The target is adenylyl-sulfate kinase from Pseudomonadota.

Target sequence: MSQVIWITGLSGAGKTTLATELVNSLRSQDKHVIQLDGDELREVFDPFKENPQSHNRKGRLALAMQYAQLCRVLAKQDLTIIIATISLFKEIHSWNRTHLPNYFEIYLDVPLDELRRRDPKAIYHRFDRGEIENVAGLDVEIDEPLSPDWLEVFDKHKPISELVNELLNELGKK

Starting minibinder: MTPVESATVVFFNLFKLIYRHFKDLKIEKTNEELAAMALEVAEYHLREAIKEEAKRKGIKLPKNN

Predicted starting complex, target first:
């Protein structure tokens, strides 16, 4: 049975780390899982980076729709798709809920102050120095998911392994 | 770059990405079968992208399915 697990949150929220841990765990259970990542997919769908508007709200929404459509097509192959992407747009969340099979939406809700502290890709630092613009949650308005299947509020005392175990238990209830 | 040239590069990149994912699944299929599956995914996505672009431009595409 096909499923799409959509892990969303701002840059630095830990989406890729969580996706990787879930993929590894599900593969150890002999599940057929494909891991997708928004940064990698951007390189696939926008290989030339010729349009600086590709990072504004409109451009990001267009890319997010391509990611969502890719998930739909892949899910026809009786696979589990786990995707980690910012794509914080109500239009996308609504479309996903309607069109993706067994859609499970995970929102990693990390405060901007904590994201700035982590800054693993130096995105927030580069924005502050004027080296880049169009950063989601700063100068690009985003929509928080209205009804995620899992809302994970940042807790500095909670190791990722605990979150992974909780999610695997929740996914196993199906 | 023209829209056709851009779409061609995206299609090829997408095909390679999906083929690698299918190979990494280690399912009981030949490489030729996996390539055919990946081609089908990339082709479907390209057809949808063309439909969306035509809709934006007000162009009506020929019906062939």
């Amino acid at each position: 049975m096909s499923q799409v697990i959509w892990i969303t949150g701002l840059s630095g929220a830990g989406k890729t780390t969580l996706a990787t841990e879930l993929v590894n765990s599900l593969r150890s259970q002999d599940k057929h899982v494909i891991q997708l990542d928004g940064d990698e997919l951007r390189e696939v769908f926008d290989p030339f980076k010729e349009n600086p508007q590709s990072h504004n709200r409109k451009g990001r929404l267009a890319l997010a729709m391509q990611y969502a459509q890719l998930c739909r097509v892949l899910a026809k192959q009786d696979l589990t798709i786990i995707i980690a992407t910012i794509s914080l747009f109500k239009e996308i969340h609504s479309w996903n809920r309607t069109h993706l099979p067994n859609y499970f939406e995970i929102y990693l809700d990390v405060p901007l102050d904590e994201l700035r502290r982590r800054d693993p890709k130096a995105i927030y630092h580069r924005f502050d120095r004027g080296e880049i613009e169009n950063v989601a949650g700063l100068d690009v308005e985003i929509d928080e998911p209205l009804s995620p299947d899992w809302l994970e509020v940042f807790d500095k005392h909670k190791p990722i392994s605990e979150l992974v175990n909780e999610l695997l238990n929740e996914l196993g209830k199906k | 770059m023209t829209p056709v040239e851009s779409a061609t590069v995206v299609f090829f990149n997408l095909f390679k990405l999906i083929y690698r994912h299918f190979k990494d699944l280690k399912i009981e299929k030949t490489n030729e079968e996996l390539a055919a599956m990946a081609l089908e995914v990339a082709e479907y996505h390209l057809r949808e992208a063309i439909k969306e672009e035509a809709k934006r431009k007000g162009i009506k595409l020929p019906k062939n399915n």

Nothing here was measured: every structure and outcome is a computed prediction.

## Mutant 1

What does L17→D/L25→M do to the starting binder?

Prediction: The modelled interface deteriorates sharply, leaving no reliable pose. Binder L17 only grazes target E40, L41 and V44, while L25 rests on target H32 and L79. Aspartate may be repelled by target E40, whereas methionine stays hydrophobic, but neither change is tested alone.

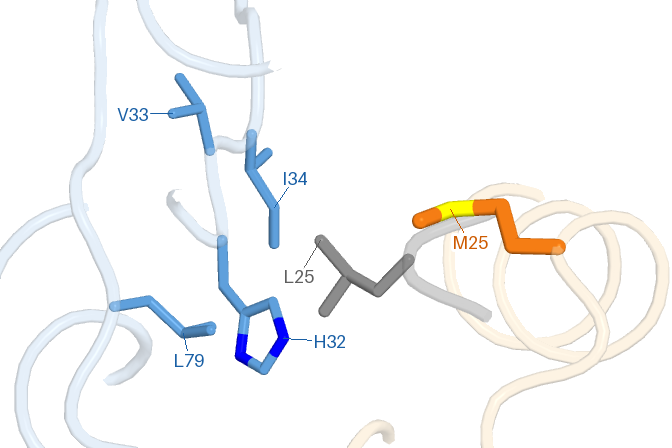
L25→M overlaid on the earlier pose, with the old side chain gray, the new one orange and target H32, I34 and L79 blue. Each close-up shows one of several predicted models, with close polar atoms joined by dashes; only those that persist from model to model count as bonds in the text.

## Mutant 2

How does L17→A/Y44→V fare?

Prediction: It scores far below the starting design and has no dependable placement. Both side chains shrink, at the light contact made by binder L17 and where Y44 meets target V73. Lost hydrophobic surface is a possible cause.

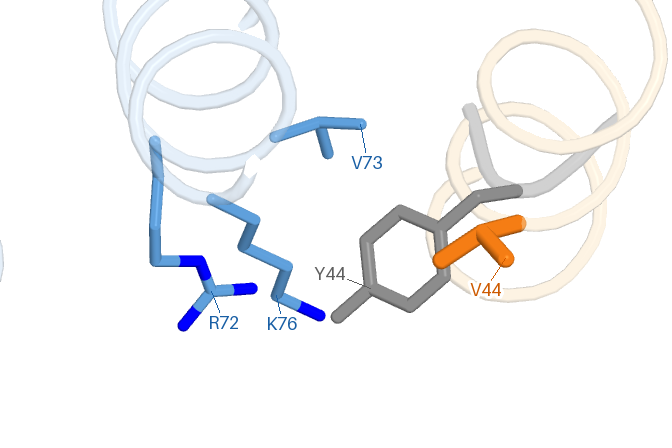
Y44→V overlaid on the earlier pose, near target R72, V73 and K76.

## Mutant 3

What follows from L14→N/F22→V?

Prediction: Predicted binding is greatly reduced, and the pose is uncertain. Binder L14 sits against target V44, F45 and L70, and F22 against target I34 and L74. A polar amide and a short valine probably cover this greasy surface poorly.

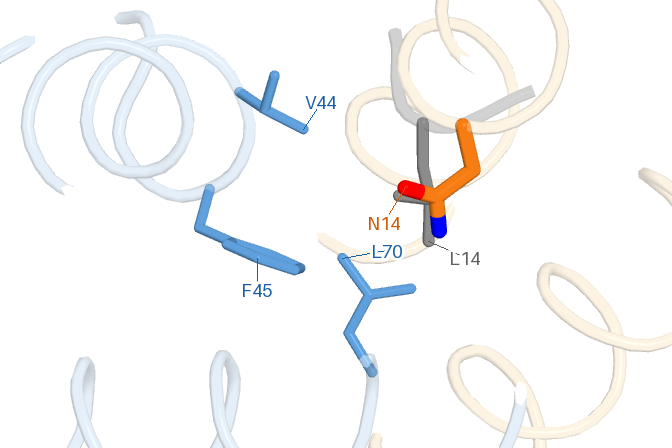
L14→N overlaid on the earlier pose, near target V44, F45 and L70.

## Mutant 4

What is the effect of M1→W/I18→R?

Prediction: The predicted effect is strongly negative, with no convincing complex. Binder M1 lies on target F48, and I18 on target L74. Burying arginine's charge against leucine is a plausible cost, though the bulky tryptophan could contribute.

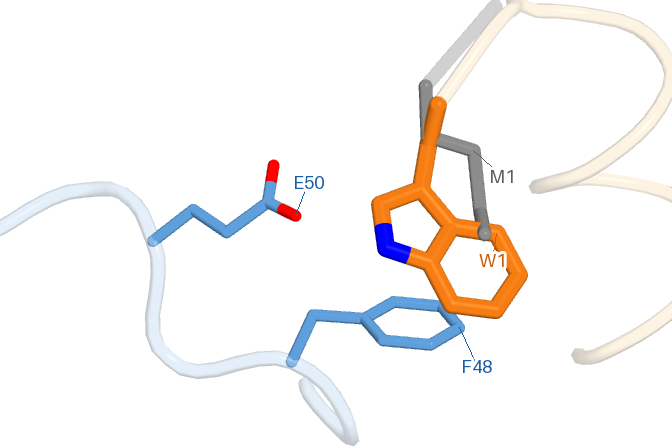
M1→W overlaid on the earlier pose, near target F48 and E50.

## Mutant 5

What happens with L17→Y alone?

Prediction: Predicted binding is essentially unchanged. Where leucine hardly reaches, tyrosine lies against target L36, E40, L41 and V44 and hydrogen-bonds to that glutamate. Binder I18 gains target L70, but H21 loses target L36, so gains and losses may cancel. The starting design stays.

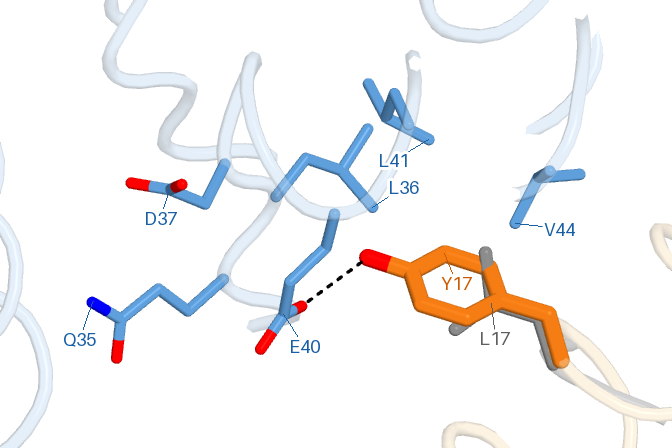
L17→Y among target L36, E40, L41 and V44.

## Mutant 6

How does K26→G/E40→D compare?

Prediction: The modelled interface improves, and both changes are kept. Binder loop position 26 has no lasting target contact before or after. Binder E40 has none either, but the shorter D40 forms a salt bridge with target R72 and touches V73. That charge pairing may help, though glycine's share is unknown.

Elsewhere, binder N13 gains a hydrogen bond to the backbone of target V44. Binder F22 trades target I34 for L79, L25 picks up I34, and V10 and L14 lose target P47 and L70, respectively.

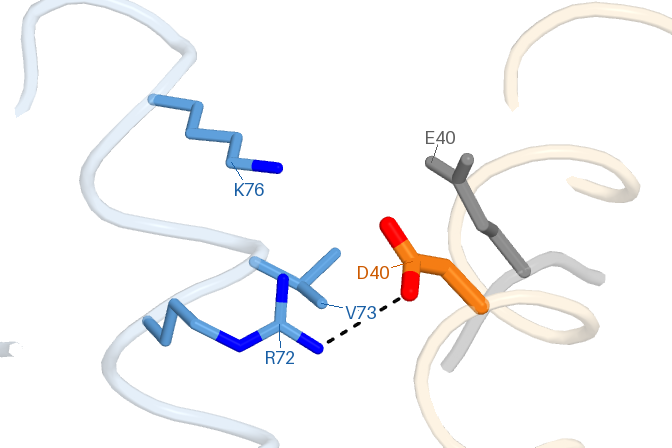
E40→D near target R72, V73 and K76, with the old binder overlaid on the new pose.

## Mutant 7

What does H21→L/H45→R do to the best design so far?

Prediction: This is a better predicted binder, and both changes carry forward. Binder H21 touches target I34 and L36; leucine keeps only I34, but may suit that nonpolar strand better. Binder R45 retains histidine's packing and hydrogen bonding with target Q66, and its longer side chain also hydrogen-bonds to the backbone of target F45. Either change could account for the gain.

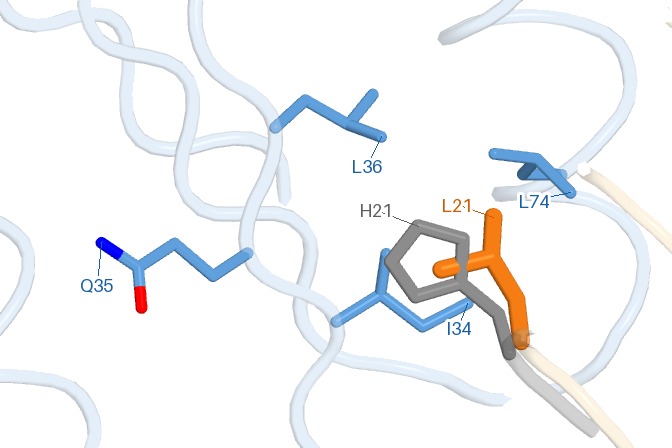
H21→L beside target I34, L36 and L74.

## Mutant 8

Where does L14→I/R20→M stand?

Prediction: It scores level with the best design so far and is set aside. Binder I14 holds target F45 but gives up V44, and position 20 stays free of stable contacts. Binder V9 and V41 lose target P47 and Q69, respectively. Unlike asparagine, isoleucine keeps position 14 hydrophobic, which may be enough.

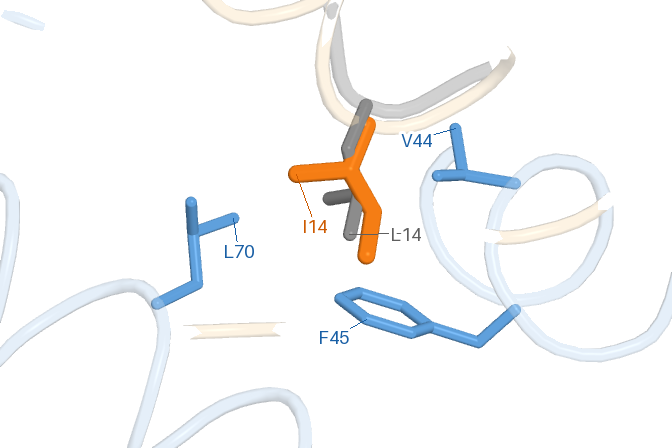
L14→I beside target V44, F45 and L70.

## Mutant 9

What comes of L25→K/Y44→T?

Prediction: The predicted effect is neutral, so neither change is kept. Binder L25 covers target H32, I34 and L79, whereas lysine sits near the like charge of target R27. Binder Y44, by now against target M65, Q66 and Q69, gives way to a threonine without firm contacts.

Binder F22 regains target I34, and I27 moves from target H32 to L79, perhaps compensating. This tolerance hints that position 17 is behind the outcomes of mutants 1 and 2, although the background differs.

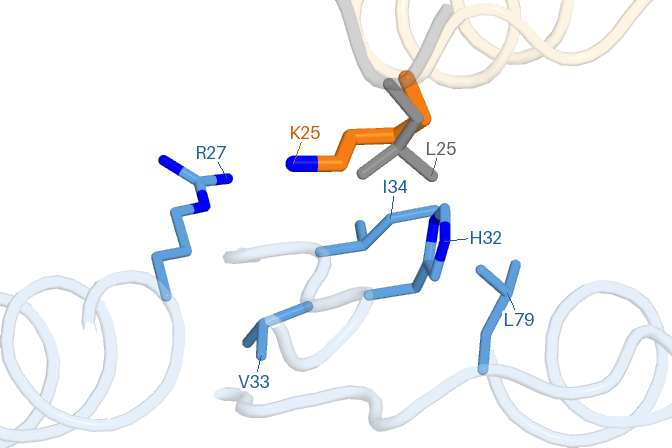
L25→K near target R27, H32, I34 and L79.

## Mutant 10

How does the binder respond to S6→F/L21→W?

Prediction: Predicted binding drops steeply, and no trustworthy pose remains. Binder S6 merely brushes target F48, while L21 rests on target I34. Both replacements are much bulkier, so crowding at either site is a reasonable guess.

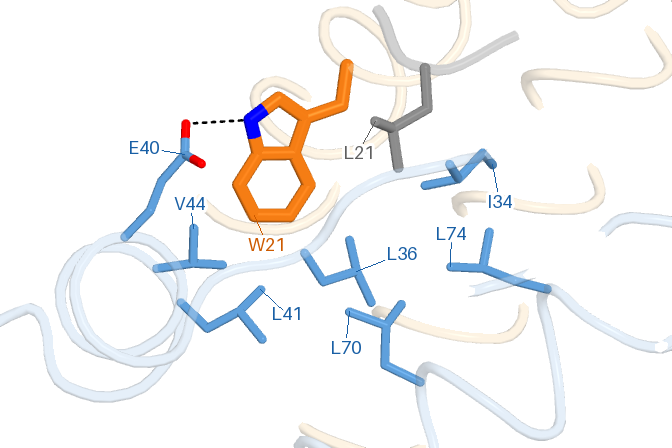
L21→W near target I34, L36, L41 and L74.

## Mutant 11

What does V4→I/V41→I bring?

Prediction: The modelled interface is no better or worse, and the valines stay. Binder position 4 has no regular target partner either way. Binder I41 meets the same target F45, Q69, L70 and V73 as valine, while I18 loses target L70. The extra carbon seems to fit without adding anything.

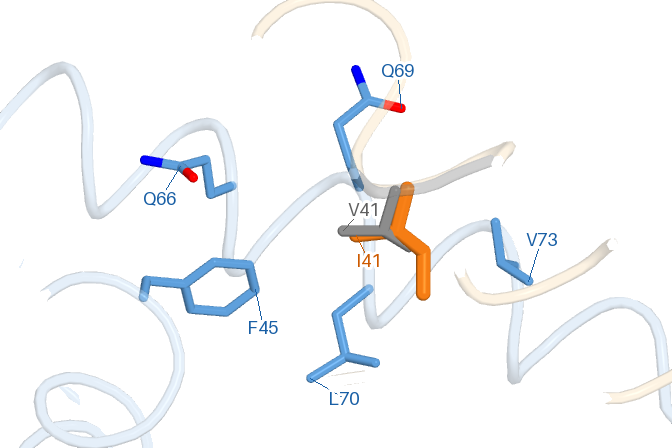
V41→I among target F45, Q69, L70 and V73.

## Mutant 12

What is the result of L61→K?

Prediction: This is a much poorer predicted binder. Neither residue at this binder loop position holds on to the target. Elsewhere, binder N13 loses its hydrogen bond to target V44, I18 loses target L70, and F22 loses target Q77. Binder L14, F22 and L25 gain target L70, I34 and V33, respectively. The contacts do not explain how this change costs so much.

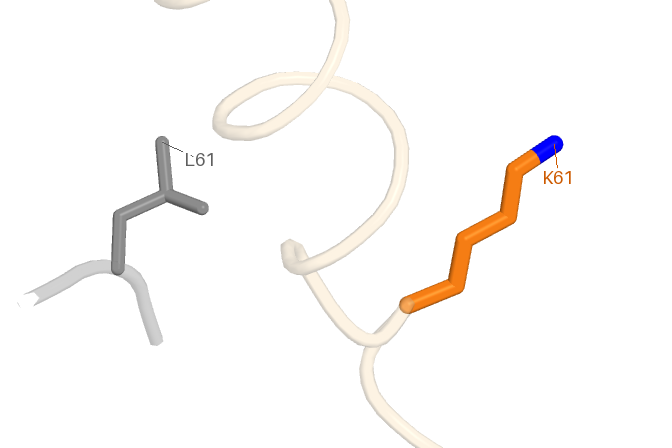
L61→K with the old binder overlaid on the new pose and no target residue close enough to draw.

## Mutant 13

How does F22→Y/I27→V perform?

Prediction: Predicted binding stays about the same, and the pair is not adopted. Binder Y22 lies on target L74, Q77 and L79 just as phenylalanine does, so the ring appears to matter more than the hydroxyl. Shortening binder I27 leaves only a faint touch on target H32.

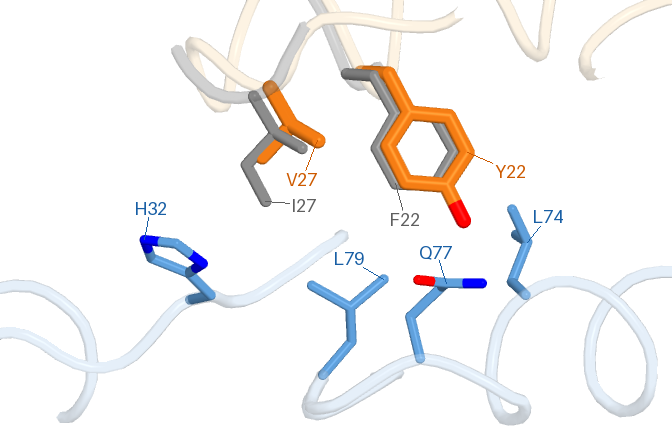
F22→Y/I27→V beside target H32, L74, Q77 and L79.

## Mutant 14

What does L17→Y/R20→K do?

Prediction: It scores below the best design so far. Binder L17 skims target L41, V44 and L70; tyrosine again hydrogen-bonds to target E40 and presses on L41 and V44. Binder position 20 remains unengaged.

Binder L14, F22 and V41 gain target L70, I34 and L74, respectively. However, N13 loses its hydrogen bond to target V44, and F22 and K29 both lose target Q77. Since L17→Y is neutral in mutant 5, the cost may come from the lysine or from disturbing contacts acquired since.

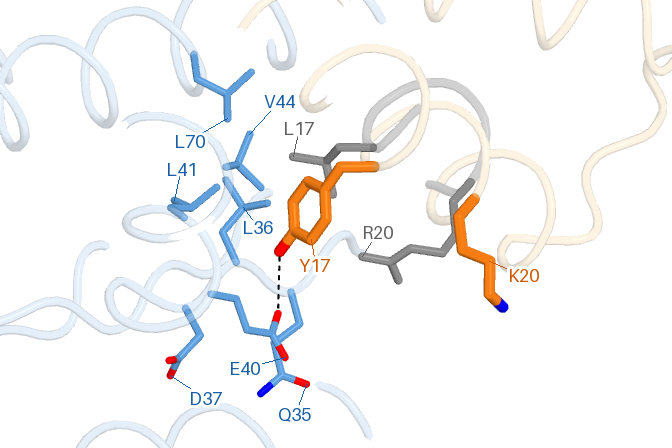
L17→Y/R20→K near target L36, E40, L41 and V44.

## Mutant 15

How does V10→S/I18→Y turn out?

Prediction: The modelled interface deteriorates severely, with no credible pose. Binder V10 rests on target F45, and I18 on target L70. Serine removes nonpolar surface, and tyrosine may be too large for its site. Both mutants that replace I18 fare badly, though each carries a second change.

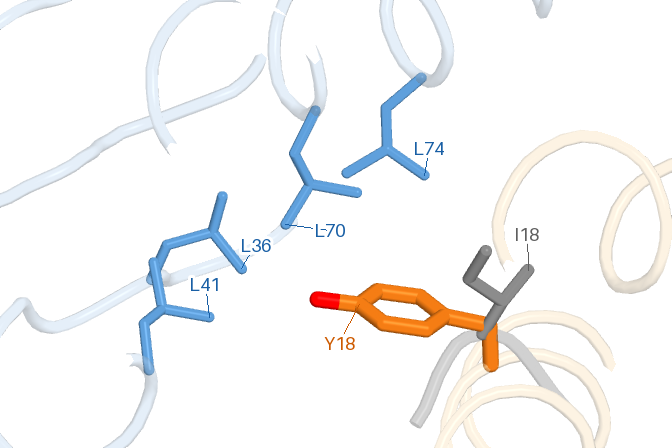
I18→Y near target L36, L41, L70 and L74.

## Mutant 16

What is the effect of R56→K?

Prediction: Predicted binding is improved, and the change is kept. Neither side chain, on the binder's second helix, makes a persistent target contact. Binder L14 regains target L70, while D40 loses a salt bridge to target K76. The same L14 contact appears in the poorer mutants 12 and 14, so the contacts leave this gain unexplained.

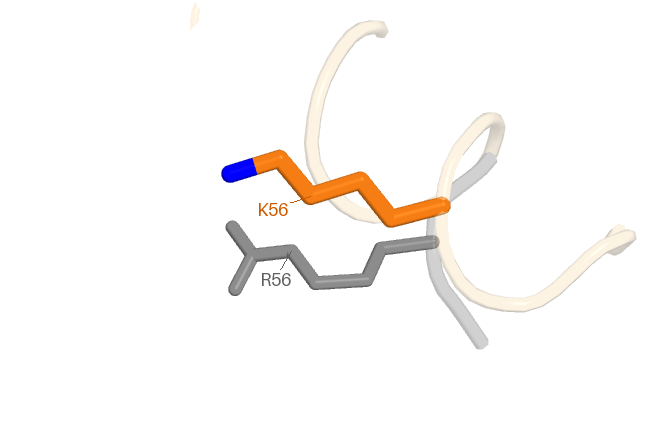
R56→K, with no target residue close enough to draw.

## What the target wants

The best design overall is mutant 16, carrying H21→L/K26→G/E40→D/H45→R/R56→K. It is a far better predicted binder than the start, and its interface is modelled with confidence.

Final sequence: MTPVESATVVFFNLFKLIYRLFKDLGIEKTNEELAAMALDVAEYRLREAIKEEAKKKGIKLPKNN

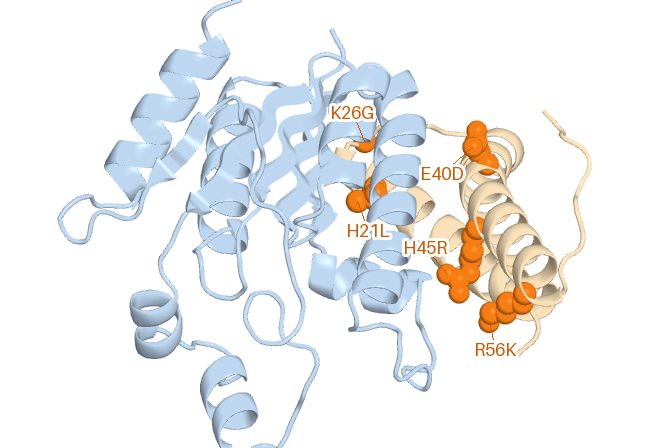
The final complex, with the target pale blue, the binder pale orange and the changed side chains as orange spheres.

The predictions favor a hydrophobic core, with medium-sized aliphatic side chains at binder positions 10, 14, 18 and 41 covering target V44, F45, L70, V73 and L74. They also favor leucine at binder 21 against target I34, and an aromatic ring at 22 against target L74, Q77 and L79.

Around that core, the favored design makes polar links. Binder D40 pairs with target R72, and E52 with target K58. Binder N13 and R45 hydrogen-bond to the backbone of target V44 and F45, respectively, while R45 also reaches target Q66 and K29 reaches target Q77. Binder positions 25 and 44 appear more forgiving.

The predictions argue against polar or charged residues in the core, large rings at binder 18 or 21, and alanine or aspartate at 17, although all this evidence comes from paired changes. They also favor K56 over arginine and L61 over lysine, so positions without target contacts should not be assumed free to vary.